The starting design was a 112-residue nanobody, modelled against an acyl carrier protein from Hanseniaspora. All structures and changes in binding described here were computed, not measured.

Target: MFRQIARLSTQQFRQPLTRLAYTPARFYATKQELVSDKLNDIVKTFVEEKGIKLPTALNDNMKLNEDLKLDSLDKVELIVAIEEEFELEINDEASDSFENLSQIKTFLNEKS

Starting nanobody: EVQLVESGGGLVQAGGSLRLSCVASGIDIKYSFLAWYRQPPGNERDWVATILYKMKSYADSVKGRFTVSRDNAKNTLYLQMNSLEPEDTATYYCWDDENEIWGQGTLVTVSS

Folding the sequences together gives this model.
Amino acid sequence: MFRQIARLSTQQFRQPLTRLAYTPARFYATKQELVSDKLNDIVKTFVEEKGIKLPTALNDNMKLNEDLKLDSLDKVELIVAIEEEFELEINDEASDSFENLSQIKTFLNEKS
Amino acid sequence: EVQLVESGGGLVQAGGSLRLSCVASGIDIKYSFLAWYRQPPGNERDWVATILYKMKSYADSVKGRFTVSRDNAKNTLYLQMNSLEPEDTATYYCWDDENEIWGQGTLVTVSS
Repeated sequence: MFRQIARLSTQQFRQPLTRLAYTPARFYATKQELVSDKLNDIVKTFVEEKGIKLPTALNDNMKLNEDLKLDSLDKVELIVAIEEEFELEINDEASDSFENLSQIKTFLNEKS
Repeated sequence: EVQLVESGGGLVQAGGSLRLSCVASGIDIKYSFLAWYRQPPGNERDWVATILYKMKSYADSVKGRFTVSRDNAKNTLYLQMNSLEPEDTATYYCWDDENEIWGQGTLVTVSS
């Protein structure tokens, strides 16, 4: 979803503007926001399909096993779902290293 | 050093099509948050399209007519422009959001 807030999100428009200008339509979501929103949607759908009820909304510090209640097979399945949605391959070394949502988001935001 | 080089601009009649290319170096386009902008003569740069992984977004004025895509093997971003209108006349720029780098631009002129 395209963030339309032409409403006065001061963070997005205050820092980088080099000129006071008439404000045309601009895409203002960051890579981190797009990745975070998409990953949260994938995880939420995945957990719901497994019938797992979470006590709180998703946050970056949630651990895959302890907080999201995913076992080793669930983790593999989640990684496959992420690979499909982002059209990328996640090698075993990376996927084995993921313990929480923050680590997955960091991986998806890296340039390489 | 990150560089973006646009090409493919030219003169085309209304109703025609054109494909722009943006060759990237110094980054891996597969993981990059990239965009197309355009600057009509005498006007400011306006956002056209954005791509990150499978996620694509378009300005309302070009939806259904323009398609952004990439070729990871060639490290190249594309903008396919169909059903061109005189109002699409502009210099088109490739933008790397994370590094805040513009290409040099390629001029598209749509004649009536």

Residues are numbered sequentially along each chain, without an antibody scheme. The binder's Phe33, Trp47 and Thr50 rested on target Phe27, and its Leu52 and Met55 on the helix carrying target Leu34. Binder Tyr53 and Lys54 lay along target residues 84–88, while binder Glu98 formed a salt bridge with target Lys31. Every swap below is in the binder.

Trial 1 made p.Tyr31Phe in CDR1 and p.Tyr53Phe in CDR2. Tyr31 had touched target Lys111 and Ser112 and made a backbone hydrogen bond to Lys31. Tyr53 had packed against target Phe86 and Leu88 and hydrogen-bonded to the Leu108 backbone. The pair outperformed the start in silico and became the current lead. In a shifted pose, Phe31 kept only the backbone bond, Phe53 kept only the packing, and binder Asp28 gained a backbone bond to target Ser112. These contacts do not readily explain the gain.

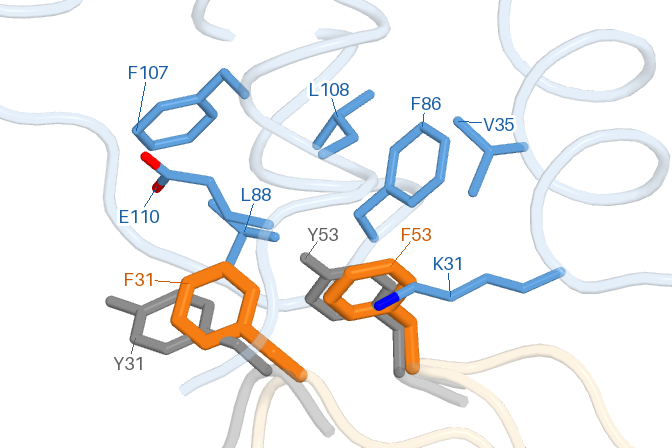
The swaps p.Tyr31Phe and p.Tyr53Phe near target Lys31, Phe86 and Leu88, with old side chains gray, new ones orange and target residues blue. Here and below, any dashes link polar atoms that lie close in one sampled model; the discussion ignores those that don't recur across predictions.

Trial 2 combined p.Phe31Tyr, at the backbone bond to target Lys31, with p.Met55Ile in CDR2, where methionine touched target Leu34 and Lys38. This was a poorer predicted binder. The pose moved, Tyr31 traded its bond for contact with target Lys111 and Ser112, and Ile55 reached only Lys38. Either loss may have outweighed the contacts gained elsewhere.

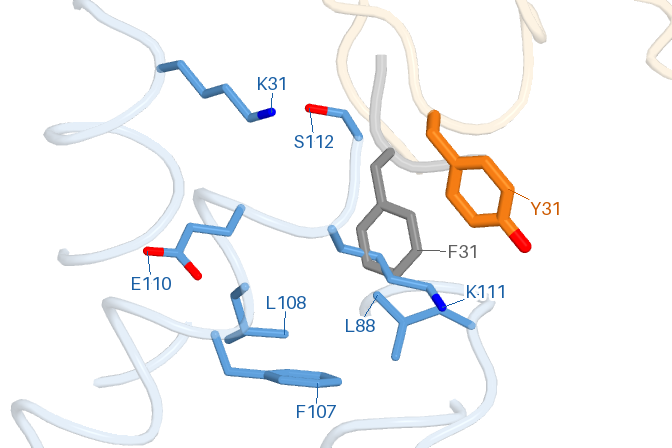
The swap p.Phe31Tyr near target Lys31, Lys111 and Ser112.

Trial 3 introduced p.Phe53Trp, p.Ser57Arg (CDR2) and p.Trp95Val (CDR3). The old residues met target Phe86 and Leu88, Tyr28 (faintly) and Pro24, respectively. Predicted binding fell sharply. No reliable pose emerged to show which swap was responsible.

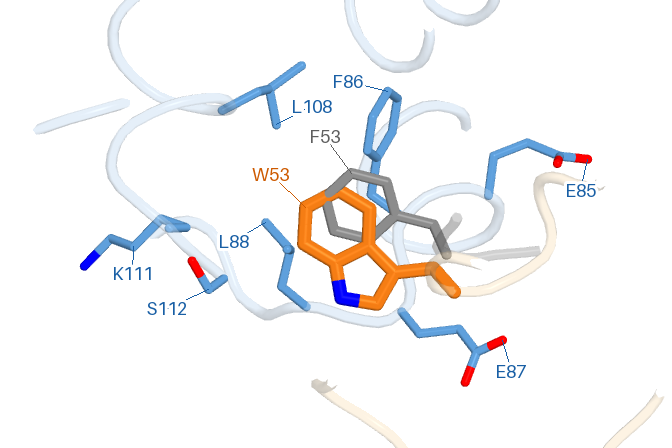
The swap p.Phe53Trp near target Phe86 and Leu88.

Trial 4 tested p.Ser57Arg alone, replacing the serine that grazed target Tyr28. It badly underperformed in silico, again without a dependable pose. This swap was therefore enough to account for trial 3, perhaps because a long, charged side chain fits poorly here.

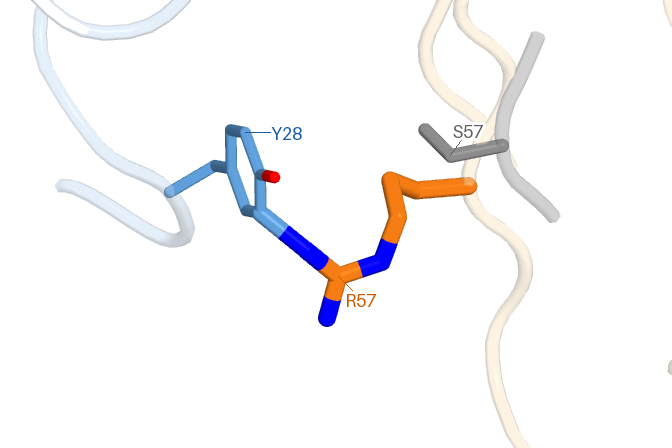
The swap p.Ser57Arg beside target Tyr28.

Trial 5 made a smaller change beside target Tyr28, p.Ser57Thr. The variant was predicted to bind more weakly. Threonine also just brushed the ring, but the binder shifted, losing its Asp28 bond to target Ser112 and its Glu98 contact with target Lys111. Even an extra methyl group may crowd this spot.

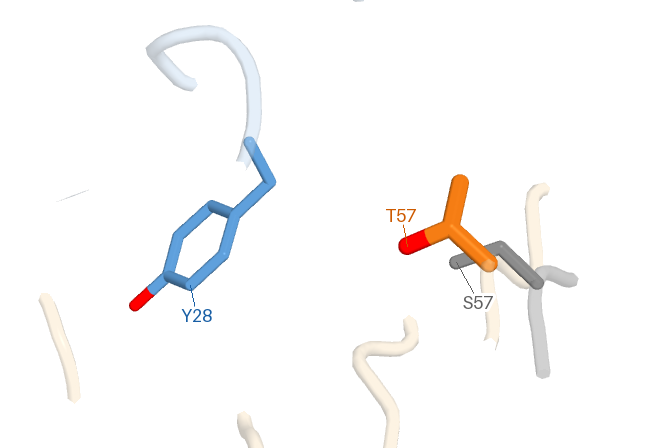
The swap p.Ser57Thr beside target Tyr28.

Trial 6 paired p.Ala35Gln (CDR1) with p.Asp97Ser (CDR3). Ala35 skimmed target Tyr28, while Asp97 hydrogen-bonded to it and formed a salt bridge with target Arg26. The pair was predicted to diminish binding greatly, and its placement was uncertain. Losing the charge pair or crowding Tyr28 could each be the cause.

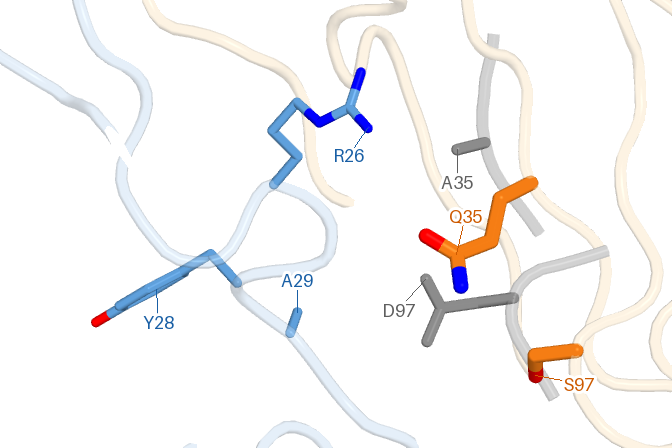
The swaps p.Ala35Gln and p.Asp97Ser near target Arg26 and Tyr28.

In trial 7, p.Met55Tyr changed the residue on target Leu34 and Lys38, and p.Trp95Met the one on target Pro24. The design underperformed in silico. Tyr55 added contact with target Phe86 and a hydrogen bond to Glu85, but the pose shifted, Met95 found no steady partner, and binder Phe33 left target Leu34. The lost packing may have mattered more.

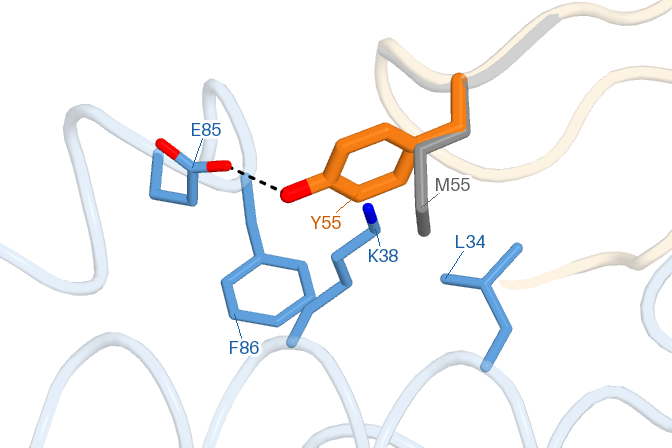
The swap p.Met55Tyr near target Leu34, Lys38, Glu85 and Phe86, with the old binder laid onto the new pose.

Trial 8 brought together p.Ala35Ser, p.Leu52Met (CDR2) and p.Phe53Lys. Ala35 bordered target Tyr28, Leu52 lay on Lys31 and Leu34, and Phe53 on Phe86 and Leu88. A far poorer predicted binder resulted, with no trustworthy pose. Placing a charge against a hydrophobic patch is a plausible cause, though it was not isolated.

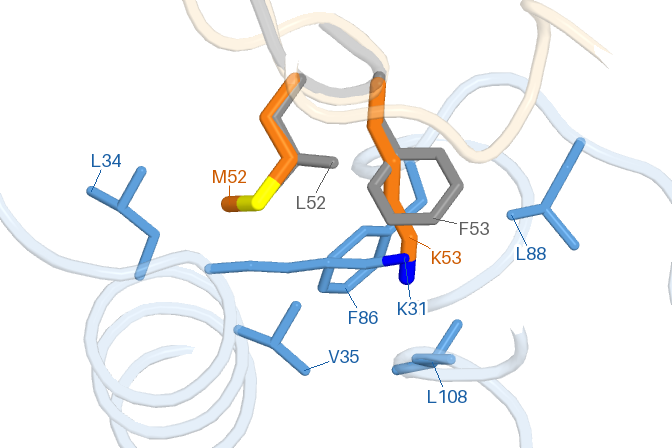
The swaps p.Leu52Met and p.Phe53Lys near target Leu34, Phe86 and Leu88, with the variant laid onto the earlier pose.

Trial 9 made p.Leu52Val and p.Phe53Tyr at those same CDR2 contacts, plus p.Glu98Asp in CDR3, where glutamate paired with target Lys31 and touched Lys111. It was predicted to bind much more weakly and could not be placed reliably. The shorter aspartate may have fallen short of Lys31.

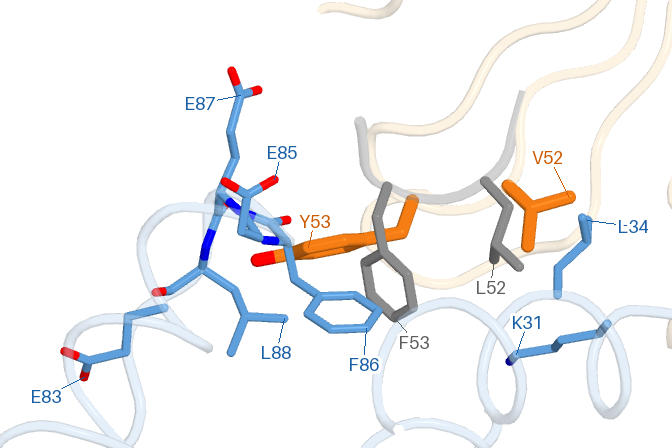
The swaps p.Leu52Val and p.Phe53Tyr near target Lys31, Leu34 and Phe86, with the variant laid onto the earlier pose.

Trial 10 was p.Lys54Ala in CDR2. The lysine had lain against target Glu85 and Glu87 and hydrogen-bonded to the Glu84 backbone. The swap was predicted to boost binding and was carried forward. Ala54 packed against target Phe86 and Glu87 and made a backbone-to-backbone hydrogen bond with Phe86, while binder Phe31 reached target Leu88. Despite the acidic surroundings, a close approach apparently counted for more than positive charge.

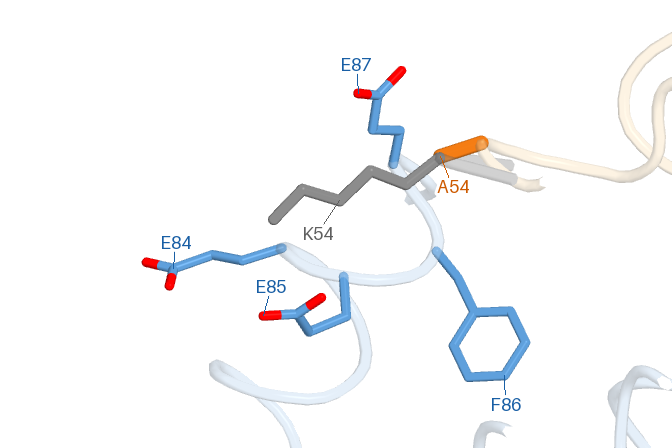
The swap p.Lys54Ala beside target Glu84, Glu85, Phe86 and Glu87.

Trial 11 tried p.Phe33Trp (CDR1) and p.Phe53Ser. Phe33 sat among target Tyr28, Thr30, Lys31 and Leu34, and Phe53 now touched Leu108 as well as Phe86 and Leu88. The variant fell far behind the current lead in silico, with no credible pose. Tryptophan may have been too bulky, or serine too small and polar.

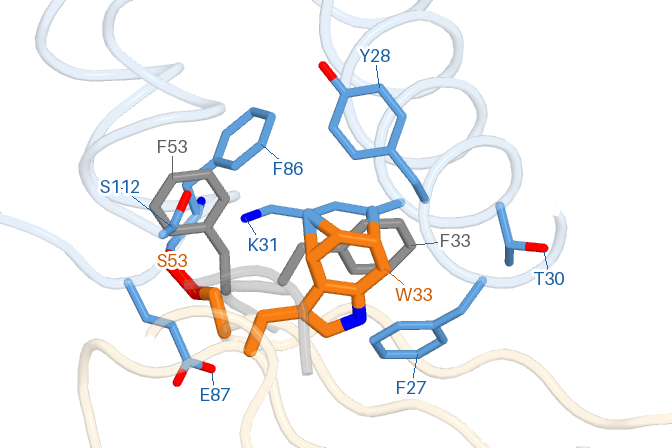
The swaps p.Phe33Trp and p.Phe53Ser near target Tyr28, Lys31 and Phe86.

Trial 12, p.Ala54Leu, enlarged the residue lying against target Phe86 and Glu87. Weaker binding was predicted. Leucine touched both, but the pose shifted, the backbone bond vanished, and binder Met55 lost contact with target Phe86. Like lysine, leucine probably held the backbones apart.

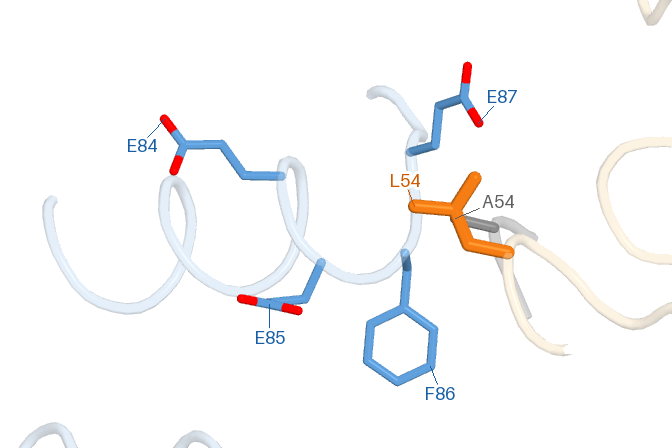
The swap p.Ala54Leu beside target Phe86 and Glu87.

Trial 13 combined p.Gly26Arg (CDR1), p.Phe33Tyr and p.Phe53Val. Gly26 barely reached target Ser112, and the phenylalanines occupied their patches around target Leu34 and Phe86. This was a much poorer predicted binder, with no settled pose. Losing the ring at 53 is one possible reason.

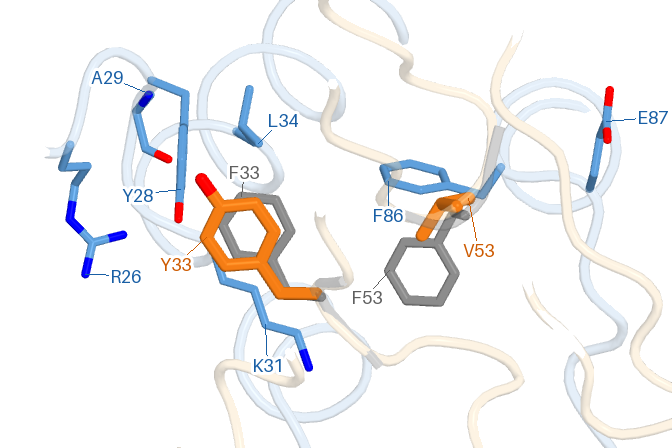
The swaps p.Phe33Tyr and p.Phe53Val near target Tyr28, Leu34 and Phe86, with the variant laid onto the earlier pose.

Trial 14 applied p.Leu52Asn, over target Lys31 and Leu34, and p.Ser57Asn, at the edge of target Tyr28. Computed binding dropped steeply, leaving no convincing pose. A polar amide may suit the nonpolar contact at 52 poorly, and 57 had again been enlarged.

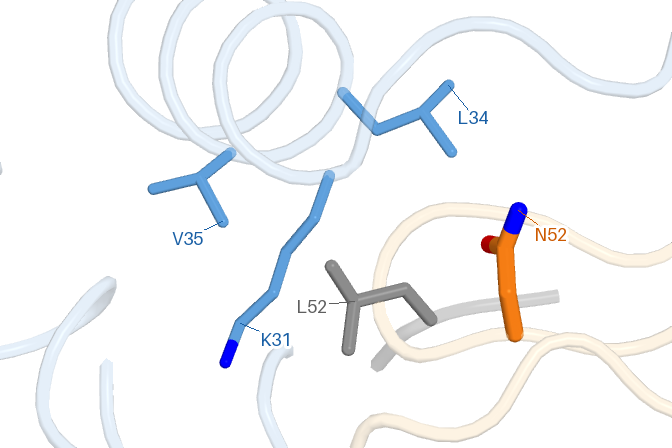
The swap p.Leu52Asn near target Lys31 and Leu34.

Trial 15 made p.Thr50Leu in CDR2, where threonine by then rested on target Tyr28. It underperformed by a wide margin in silico. Leu50 met target Phe27 instead, and the displaced binder lost both the Ala54 backbone bond and the Phe31 contact with target Leu88. The added bulk probably pushed it out of position.

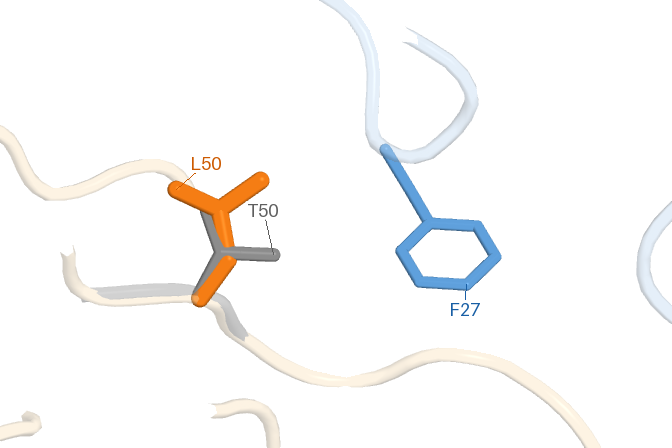
The swap p.Thr50Leu beside target Phe27, with the old binder laid onto the new pose.

Trial 16 joined p.Asp28Asn, a CDR1 position in faint contact with target Ser112, to p.Phe33Tyr, among target Tyr28, Thr30, Lys31 and Leu34. Predicted binding was essentially unchanged, so the current lead stayed. Asn28 remained peripheral, and Tyr33 exchanged the Tyr28 contact for packing and a hydrogen bond to the target Ala29 backbone, perhaps an even trade. Tyrosine here thus seems unlikely to explain trial 13 alone.

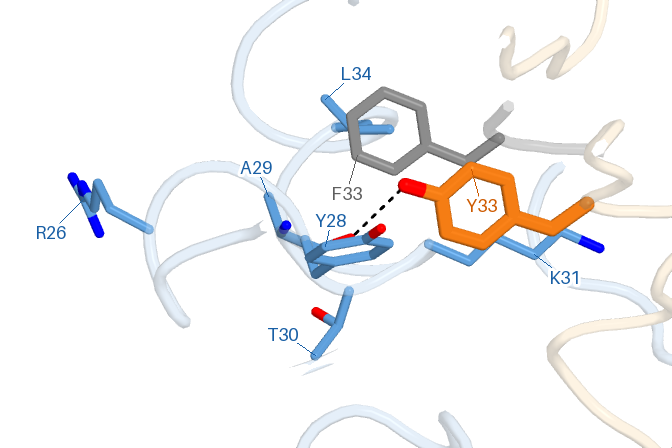
The swap p.Phe33Tyr near target Tyr28, Ala29 and Leu34.

Trial 17 made p.Phe31Trp, next to target Lys31 and Leu88, and p.Phe33Leu, in the patch between target Tyr28 and Leu34. The pair roughly matched the current lead in silico and was not kept. In a shifted pose, Trp31 added target Ser112, Leu33 lost Tyr28, and binder Glu98 lost its salt bridge. Gains and losses may have cancelled, and that bridge appeared dispensable here.

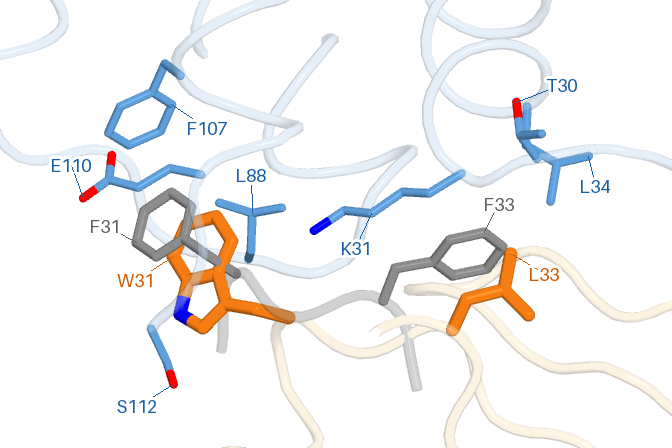
The swaps p.Phe31Trp and p.Phe33Leu near target Lys31, Leu34, Leu88 and Ser112.

Trial 18 combined p.Leu52Val, p.Phe53Tyr and p.Met55Ile. Leu52 touched target Lys31 and Leu34, Phe53 touched Phe86, Leu88 and Leu108, and Met55 touched Leu34, Lys38 and Phe86. The variant was predicted to bind more tightly and became the current lead. Val52 kept Lys31, Ile55 kept Leu34 and Lys38, and Tyr53 added a hydrogen bond to the Leu108 backbone. Binder Phe31 and Ser32 also reached target Ser112, and binder Asp97 packed against target Arg26. All three swaps had appeared in losing variants, so their value probably depended on context, such as having Ala54 and retaining Glu98.

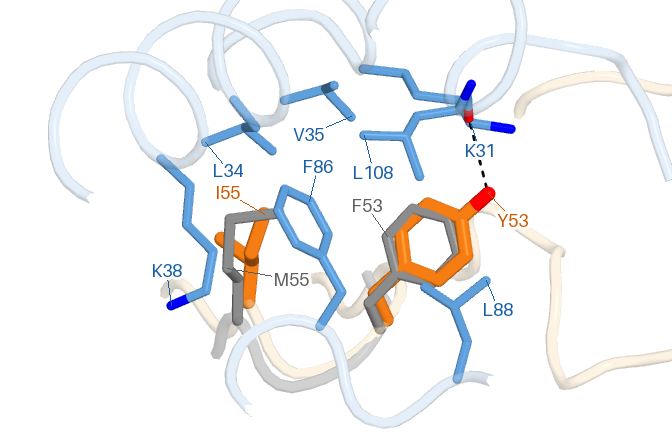
The swaps p.Phe53Tyr and p.Met55Ile near target Leu34, Lys38, Phe86 and Leu108.

That design was the best overall, carrying p.Tyr31Phe, p.Leu52Val, p.Lys54Ala and p.Met55Ile. It was a far better predicted binder than the start, although its modelled interface was only moderately certain.

Final nanobody: EVQLVESGGGLVQAGGSLRLSCVASGIDIKFSFLAWYRQPPGNERDWVATIVYAIKSYADSVKGRFTVSRDNAKNTLYLQMNSLEPEDTATYYCWDDENEIWGQGTLVTVSS

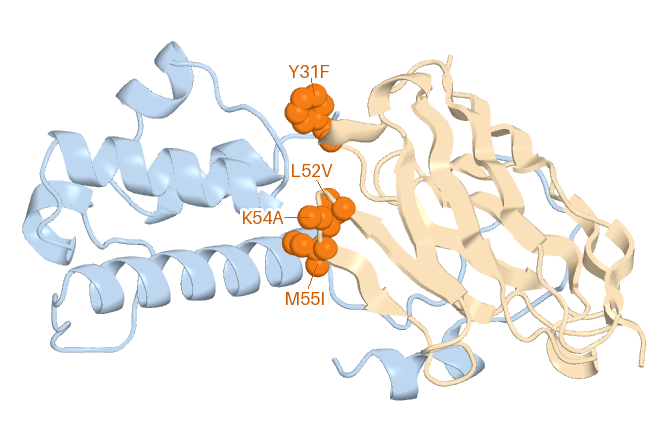
The final complex, with the target pale blue, the binder pale orange and side chains that differ from the start as orange spheres.

Against this target, the predictions favor an aromatic residue at binder position 53 for the hydrophobic patch of target Phe86, Leu88 and Leu108, with a small alanine at 54 to let the loop approach. They favor nonpolar side chains at binder 33, 52 and 55 along the target's Lys31–Lys38 helix (tyrosine was also tolerated at 33), and a ring at 31. The best model also kept binder Asp97 and Glu98 opposite target Arg26 and Lys31, and binder Tyr37, Trp47, Trp95 and Trp102 against the target's Tyr22–Tyr28 loop, though none was tested alone.

The clearest thing to avoid is added bulk at binder 50, 54 or 57. Non-aromatic residues at 53 and changes at 95, 97 or 98 also fared poorly in silico, but only alongside other swaps.